The target was a DNA-binding transcriptional regulator of the MerR family from Actinomycetes: MRIGELARATGTTPRALRHYEAAGLIASARASNGYRVYSPAAITRVRNIRHFLDAGLTLEDVAAFESCLDGDVATTSPSPAGLRVAHDRLAALDRRIAAQLEIRTRLANALAHHSIVGV

The starting binder was a nanobody, numbered sequentially along its chain: QVQLAETGGGLVQPGGARTLSCAASESISRFHVMGWYRQAPGKPRELVAEIFRNGDTNYGDSLKGRFTISRDNAANTVNLQMNNLAPEDTALYYCNAESLRGGDVLQYWGQGTQVTVSS

Co-folded model of the target and the binder:
């Protein structure tokens, strides 16, 4: 199938698929007319890649789960390396949340020192 | 928010060279792709060069090795070396960066820098 067909079948865009391919997570062949062609198996891989990305993993993190991308990721146990990557990502998210909470707290304190009239 | 700032534009004589630089307000390592596009008056915006995080590059068809994109992680810039410039290279040159959010591509654009090759 062409890149546009794969994008429609998986609910994404051709540009996102180019990112996944550049990361080595999906592969294409070239047809005689120069277009990228993907096997039907790419549908499963793209759906699994998107599952991990939607869970907050980066594209680099997904590389640690390469071996499960062709299968049912819901029933596959992560490797020790995959678990370390997921924990590291969670820790990074926690740091970002803490930074945003600090910003919120500073704004809330500033507002508490000023009268907020009629708004 | 992500800000991209282009420098290095200006007036150039035919056959001349120029380097464009794009500085980002965040680490360029967060973007999966960074690159340069250009738009001449009355023409669609077109890809000039792009560089993926893994170092892979892609160039516009008409640019046949005259242009070289590079990443400088220490300076936090993406640079476009342009050689043997001609009047047809006259355009507004935009820096572009792309990242993923939950599997979807987010794009960021600079304001553009004008390159004018005297006729």
């Amino acid at each position: 199938m062409r890149i546009g067909e794969l994008a429609r079948a998986t609910g994404t865009t051709p540009r996102a698929l180019r990112h996944y391919e550049a990361a080595g997570l999906i592969a294409s062949a070239r047809a005689s007319n120069g277009y990228r062609v993907y096997s039907p198996a790419a549908i499963t891989r793209v759906r699994n890649i998107r599952h991990f990305l939607d869970a907050g993993l980066t594209l680099e993190d997904v590389a640690a789960f390469e071996s499960c991308l062709d299968g049912d990721v819901a029933t596959t146990s992560p490797s020790p390396a995959g678990l370390r990557v997921a924990h590291d990502r969670l820790a990074a998210l926690d740091r970002r949340i803490a930074a945003q909470l600090e910003i919120r707290t500073r704004l809330a304190n500033a507002l508490a020192h000023h009268s907020i009239v009629g708004v | 928010q992500v800000q991209l700032a282009e420098t290095g534009g200006g007036l150039v004589q035919p056959g001349g060279a120029r380097t464009l630089s794009c500085a980002a307000s965040e680490s360029i390592s967060r973007f999966h792709v960074m690159g340069w596009y250009r738009q001449a008056p009355g023409k669609p915006r077109e890809l000039v060069a792009e560089i993926f995080r893994n170092g892979d590059t892609n160039y516009g068809d008409s640019l046949k090795g005259r242009f070289t994109i590079s990443r400088d992680n220490a300076a936090n810039t993406v640079n476009l070396q342009m050689n043997n410039l001609a009047p047809e290279d006259t355009a507004l040159y935009y820096c572009n960066a792309e990242s993923l959010r939950g599997g979807d591509v987010l794009q960021y654009w600079g304001q553009g820098t004008q390159v004018t090759v005297s006729s």

All structures and changes in binding were predicted by computation, and none was confirmed by measurement.

## Mutant 1

The binder mutations G to T at position 103 and V to I at position 105, both in CDR3, strengthened the predicted interaction. G103 had formed backbone hydrogen bonds with target Y20 and R50, whereas T103 rested against target R50 and L53. I105 kept valine's contact with target R15 but lost A16. Both mutations entered the parent sequence, the best design so far.

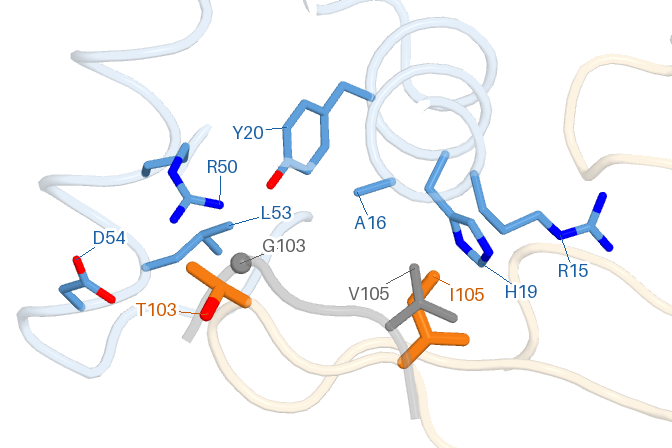
G to T at position 103 and V to I at position 105 (old side chains gray, new orange) near target R15, Y20, R50 and L53 (blue). Only one of the repeated predictions is pictured each time, with dashes for its possible hydrogen bonds; a bond that most other predictions lack is treated as absent in the text.

## Mutant 2

Against F to Q at position 52, E to L at position 98 and L to F at position 100, the parent sequence was predicted to bind far better. In the parent, F52 of CDR2 covered target R18 and A22. In CDR3, E98 formed a salt bridge with target R15 and a hydrogen bond with H19, while L100 lay against target H19, Y20 and L59. The mutant could not be placed reliably, so its contacts were unknown.

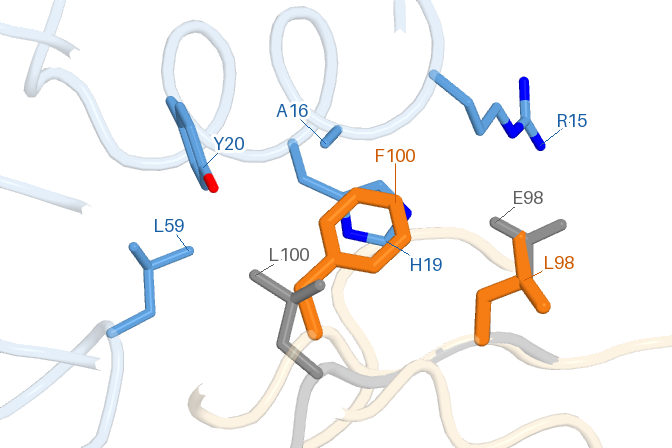
E to L at position 98 and L to F at position 100, overlaid on the parent pose near target R15, H19 and Y20.

## Mutant 3

S to N at position 99 and R to I at position 101 made the modelled binder stickier toward the target. Neither original residue had a lasting contact, and afterward only N99 grazed target H19. Binder E98 gained packing against H19, while V33 lost it and T103 eased away from target R50 and L53. These shifts did not clearly explain the gain. Both mutations were carried forward.

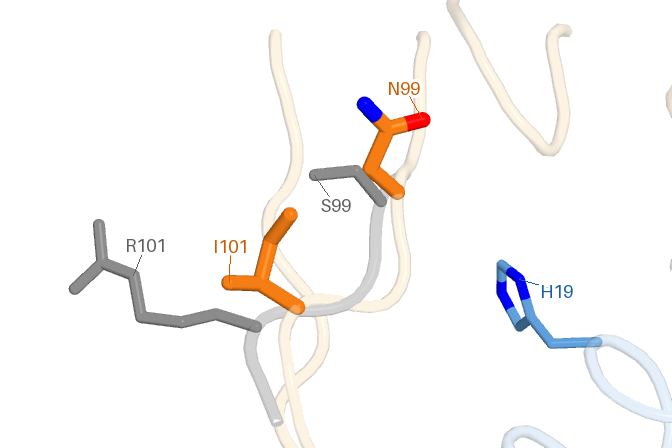
S to N at position 99 and R to I at position 101, with target H19.

## Mutant 4

With E to Q at position 98 and G to D at position 102, the predicted interaction lost much of its strength. Q98 offered target R15 a hydrogen bond in place of a salt bridge and no longer engaged H19. Where G102 had brushed target L53, D102 brought a negative charge near target D54. Lost attraction and new repulsion may both have contributed.

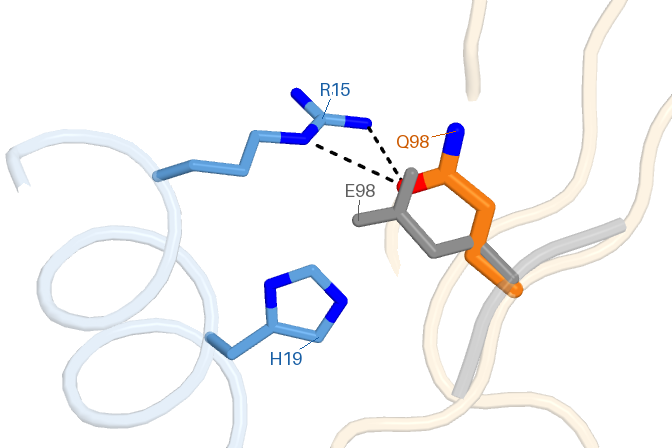
E to Q at position 98, with target R15 and H19.

## Mutant 5

E to D at position 98 and L to V at position 100 left the parent sequence the better predicted binder by far. D98 kept the salt bridge to target R15 but lost H19, and V100 retained target H19 and L59 but lost Y20. Despite new contacts elsewhere, the shorter side chains apparently lacked the necessary reach.

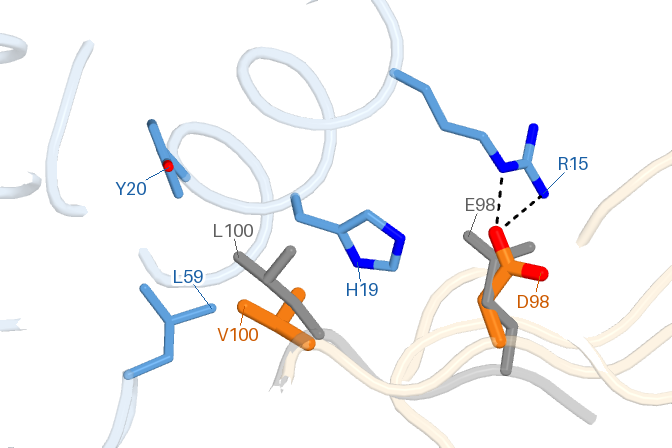
E to D at position 98 and L to V at position 100, with target R15, H19, Y20 and L59.

## Mutant 6

F to W at position 52, E to D at position 98 and T to G at position 103 rendered the binder far less sticky in the prediction. No dependable bound arrangement emerged, leaving the fate of the parent's contacts with target R15, R18, H19 and A22 unclear.

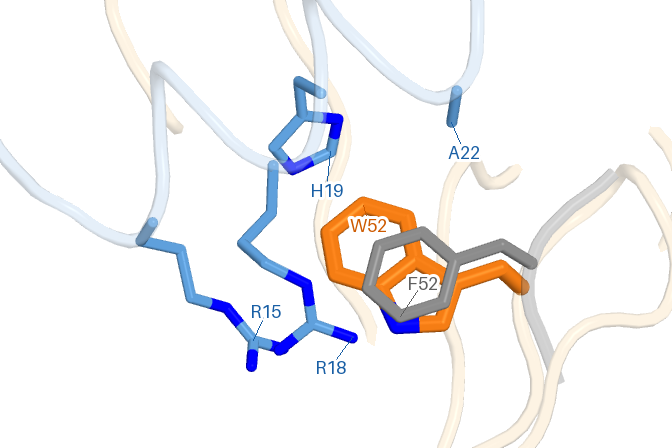
F to W at position 52, with target R15, R18, H19 and A22.

## Mutant 7

The mutant with E to H at position 50 and E to Q at position 98 made a much weaker predicted interaction. Both binder glutamates had formed salt bridges with target R15. The mutant's placement was uncertain, but it had plausibly lost an electrostatic anchor.

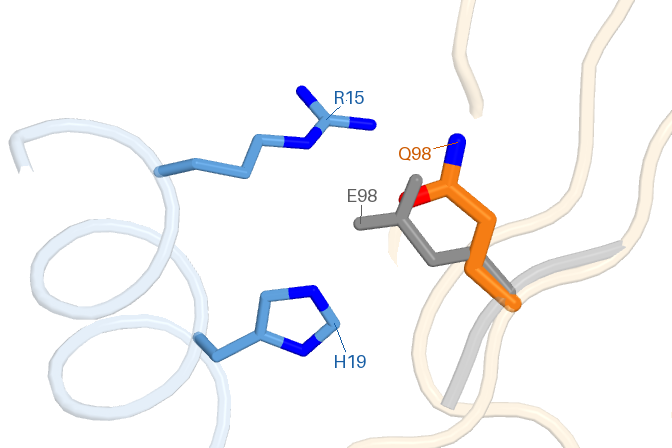
E to Q at position 98, overlaid on the parent pose near target R15 and H19.

## Mutant 8

After F to N at position 52 and N to R at position 58, the parent sequence was still expected to bind better. N52 only skimmed target A22, where phenylalanine had covered both R18 and A22. N58 had lightly touched target R18, whereas R58 set a positive charge beside R15 and R18, probably adding repulsion to the lost packing.

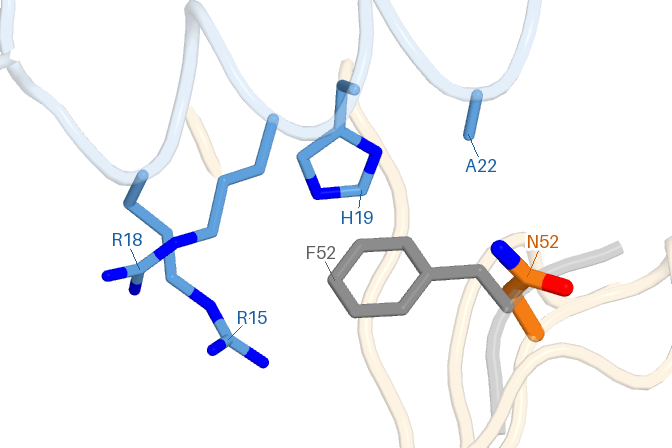
F to N at position 52, with target R18 and A22.

## Mutant 9

E to L at position 98 and N to K at position 99 sharply reduced the binder's computed stickiness. There was no trustworthy complex to inspect. Leucine, however, could supply neither glutamate's salt bridge to target R15 nor its hydrogen bond to H19, and lysine added positive charge near a basic surface.

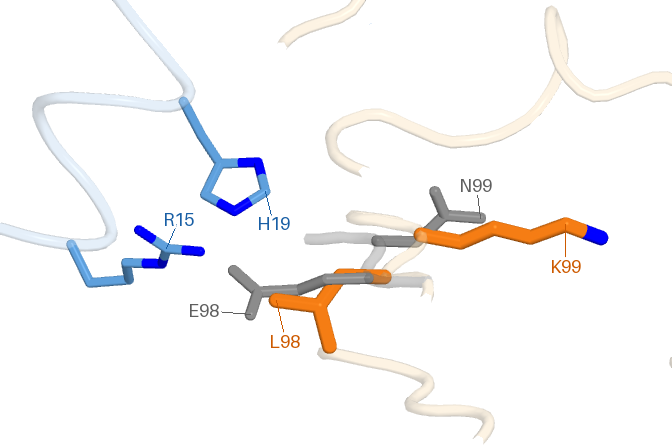
E to L at position 98 and N to K at position 99, overlaid on the parent pose near target R15 and H19.

## Mutant 10

With F to Y at position 52 and N to I at position 54, the modelled interaction weakened greatly. Both CDR2 positions still contacted target A22, but Y52 lost the ring's contact with target R18. Binder T103 meanwhile regained target R50 and L53. Such modest differences did not account for so large a decline.

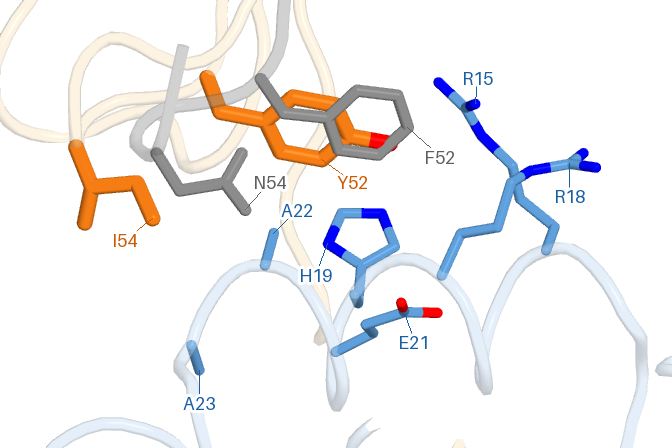
F to Y at position 52 and N to I at position 54, with target R18 and A22.

## Mutant 11

R to N at position 53 and N to Y at position 99 left the parent sequence ahead in predicted binding. Binder R53 had formed a salt bridge with target E60, whereas N53 merely brushed target A22. Y99, like asparagine before it, hardly met target H19. The lost charge pair was the likelier cause, although it was not tested alone.

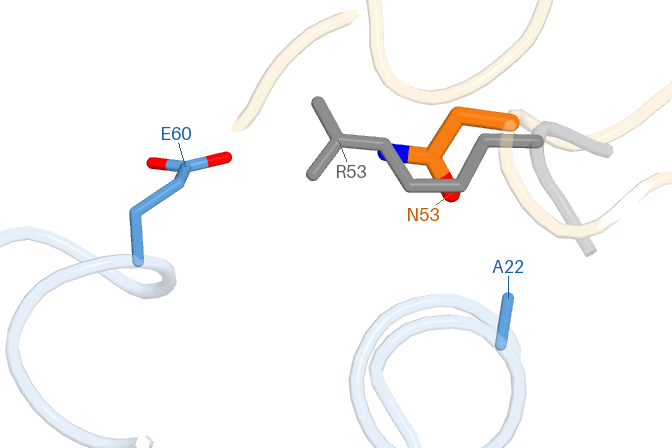
R to N at position 53, with target A22 and E60.

## Mutant 12

F to W at position 52 and E to D at position 98 made the modelled binder less sticky. The larger ring added target R15 and H19 to R18 and A22. D98 kept the salt bridge and hydrogen bond but no longer packed against target H19, a possible cost of shortening. Mutant 6 had fared worse and differed only by glycine at position 103, which supported threonine there.

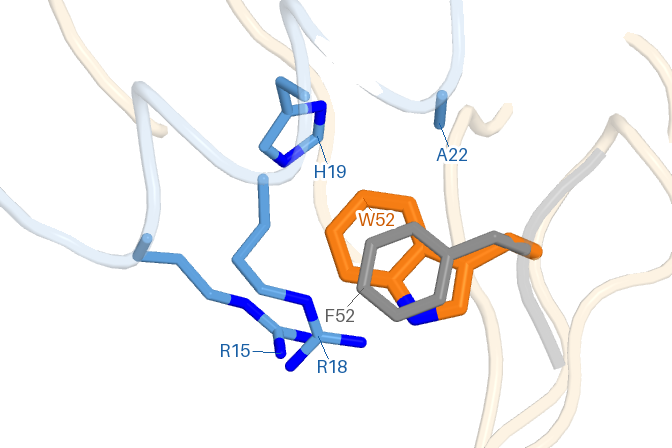
F to W at position 52, with target R15, R18, H19 and A22.

## Mutant 13

L to F at position 100 and T to L at position 103 cost the predicted interaction much of its strength. F100 added target A16 to leucine's contacts, and L103 pressed against target R50, L53 and D54, a patch that threonine had only grazed. Binder E98, however, lost its packing against target H19. The extra bulk may have disturbed the fit of CDR3.

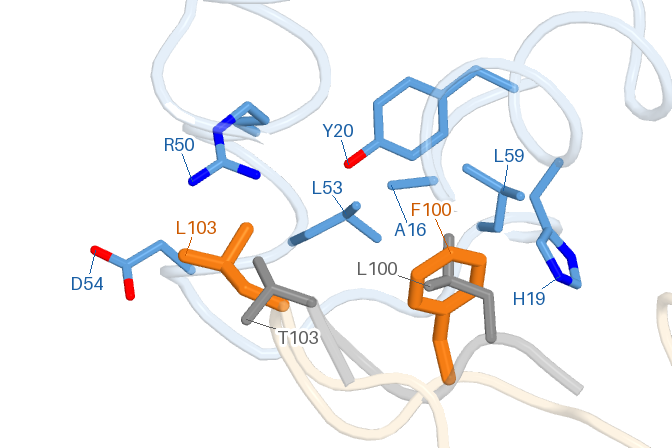
L to F at position 100 and T to L at position 103, with target A16, H19, R50, L53 and D54.

## Mutant 14

Against E to K at position 50, N to D at position 54 and L to I at position 100, the parent sequence was predicted to be much the better binder. The mutant found no convincing position on the target. Reversing the charge that had paired with target R15 was a plausible cause, inseparable here from the other mutations.

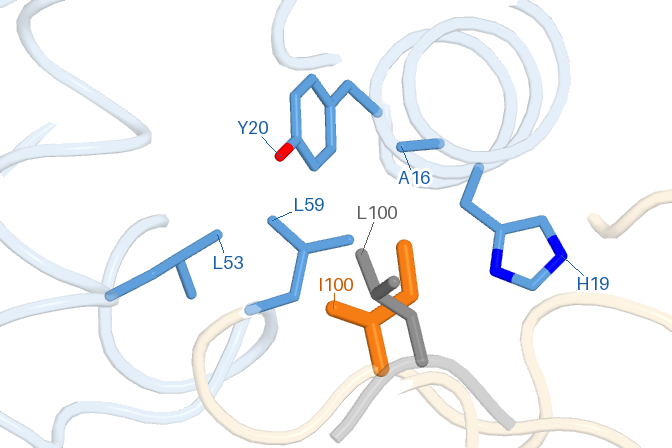
L to I at position 100, with target H19, Y20 and L59.

## Mutant 15

N to V at position 58 and L to Q at position 100 left the binder far less sticky in the model. V58, like asparagine, scarcely reached target R18. Q100 kept target L59 but lost H19 and Y20, suggesting that a polar amide suited these rings less well than leucine's hydrocarbon did.

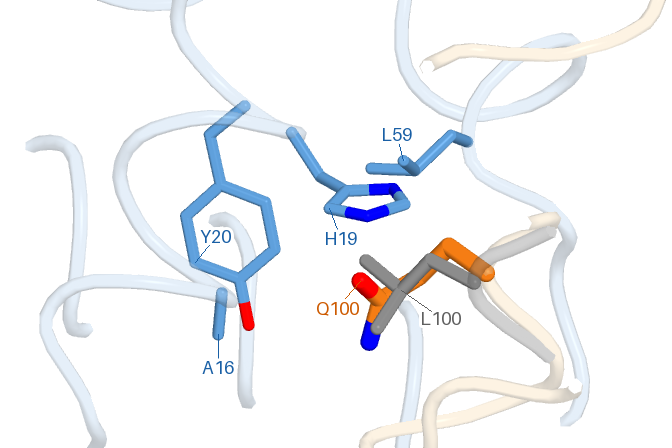
L to Q at position 100, with target H19, Y20 and L59.

## Mutant 16

With E to F at position 50 and E to Q at position 98, the computed interaction was far weaker. As in mutant 7, both acidic partners of target R15 were gone and no reliable complex resulted, again pointing to a need for negative charge there.

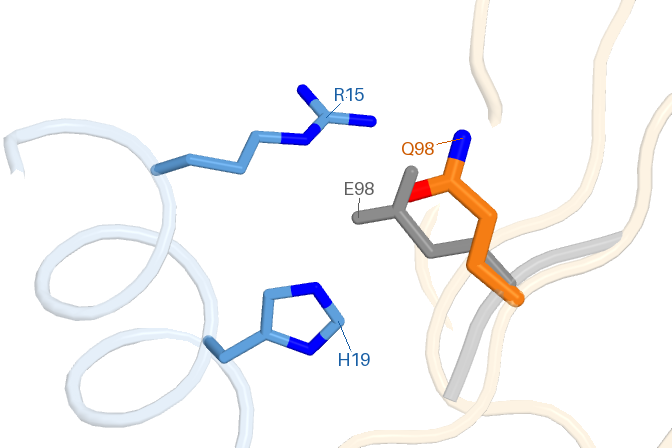
E to Q at position 98, overlaid on the parent pose near target R15 and H19.

## Mutant 17

R to N at position 30, F to W at position 52 and Q to N at position 107 gave a mutant predicted to outperform the parent sequence. Positions 30 and 107 had no persistent target contact before or after. W52 extended the ring's contacts from target R18 and A22 to R15 and H19, this time with binder E98 intact, and T103 regained target L53. Tryptophan's broader face was a reasonable explanation, though its effect was not isolated. All three mutations were kept.

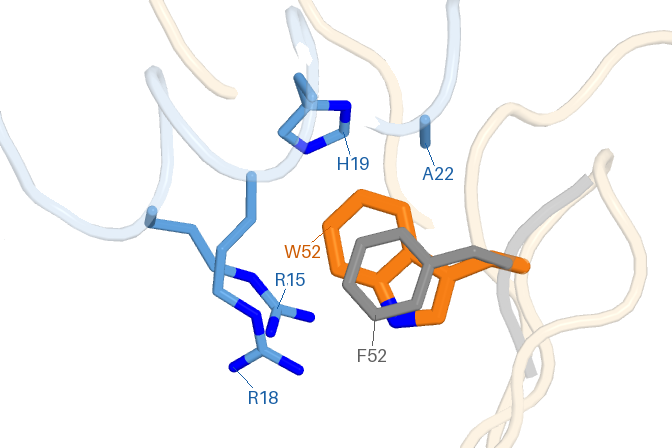
F to W at position 52, with target R15, R18, H19 and A22.

## Mutant 18

N to D at position 58 and L to F at position 100 lowered the binder's predicted stickiness. D58 turned a glancing contact with target R18 into a salt bridge, and F100 added target A16 and L53, but binder H32 lost target L59. As in mutant 13, phenylalanine may have gained contacts at a neighbor's expense.

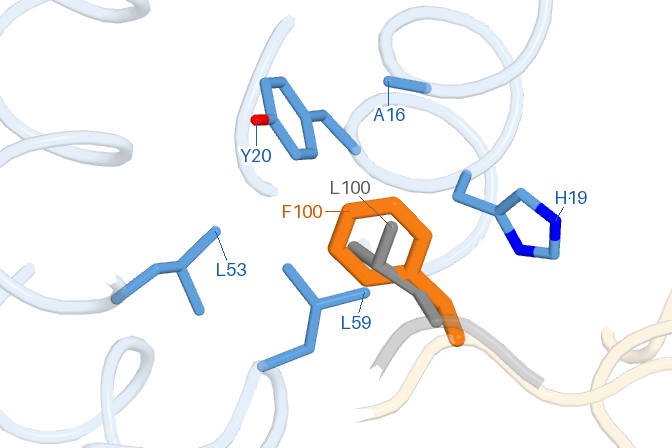
L to F at position 100, with target A16, H19, Y20, L53 and L59.

## What the predictions favored

Mutant 17 was the best design, predicted to bind far better than the starting nanobody, with moderate confidence in its modelled interface: QVQLAETGGGLVQPGGARTLSCAASESISNFHVMGWYRQAPGKPRELVAEIWRNGDTNYGDSLKGRFTISRDNAANTVNLQMNNLAPEDTALYYCNAENLIGTDILNYWGQGTQVTVSS

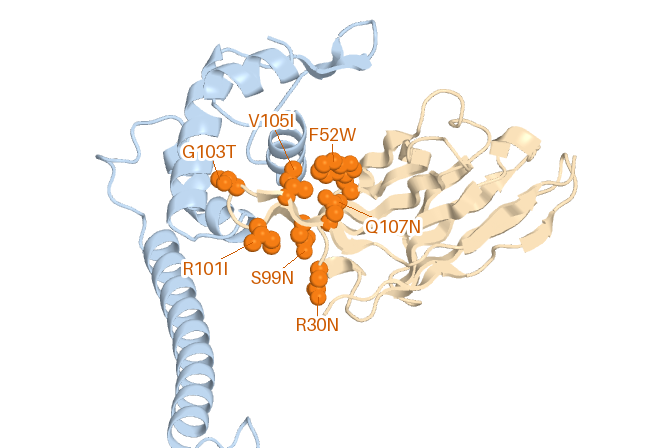
The final complex, with the target pale blue, the binder pale orange and side chains differing from the start as orange spheres.

The predictions favored glutamates at binder positions 50 and 98 around target R15, with E50 also pairing with target R18 and E98 engaging H19. They favored a broad aromatic W52 across target R15, R18, H19 and A22, and a medium-sized aliphatic L100 against target H19, Y20 and L59. Around this core, basic R53 paired with target E60, H32 met target H19, L59 and E60, and N54, T103 and I105 rested on target A22, L53 and R15, respectively.

Although mutations were always tested in combination, the predictions argued against neutralizing or shortening E98, removing the charge of E50 or R53, placing positive charge near target R15 and R18, or placing negative charge near target D54. Mutants with an amide or tyrosine at position 52 also fell behind, as did every mutant that replaced L100, even when the replacement touched more of the target.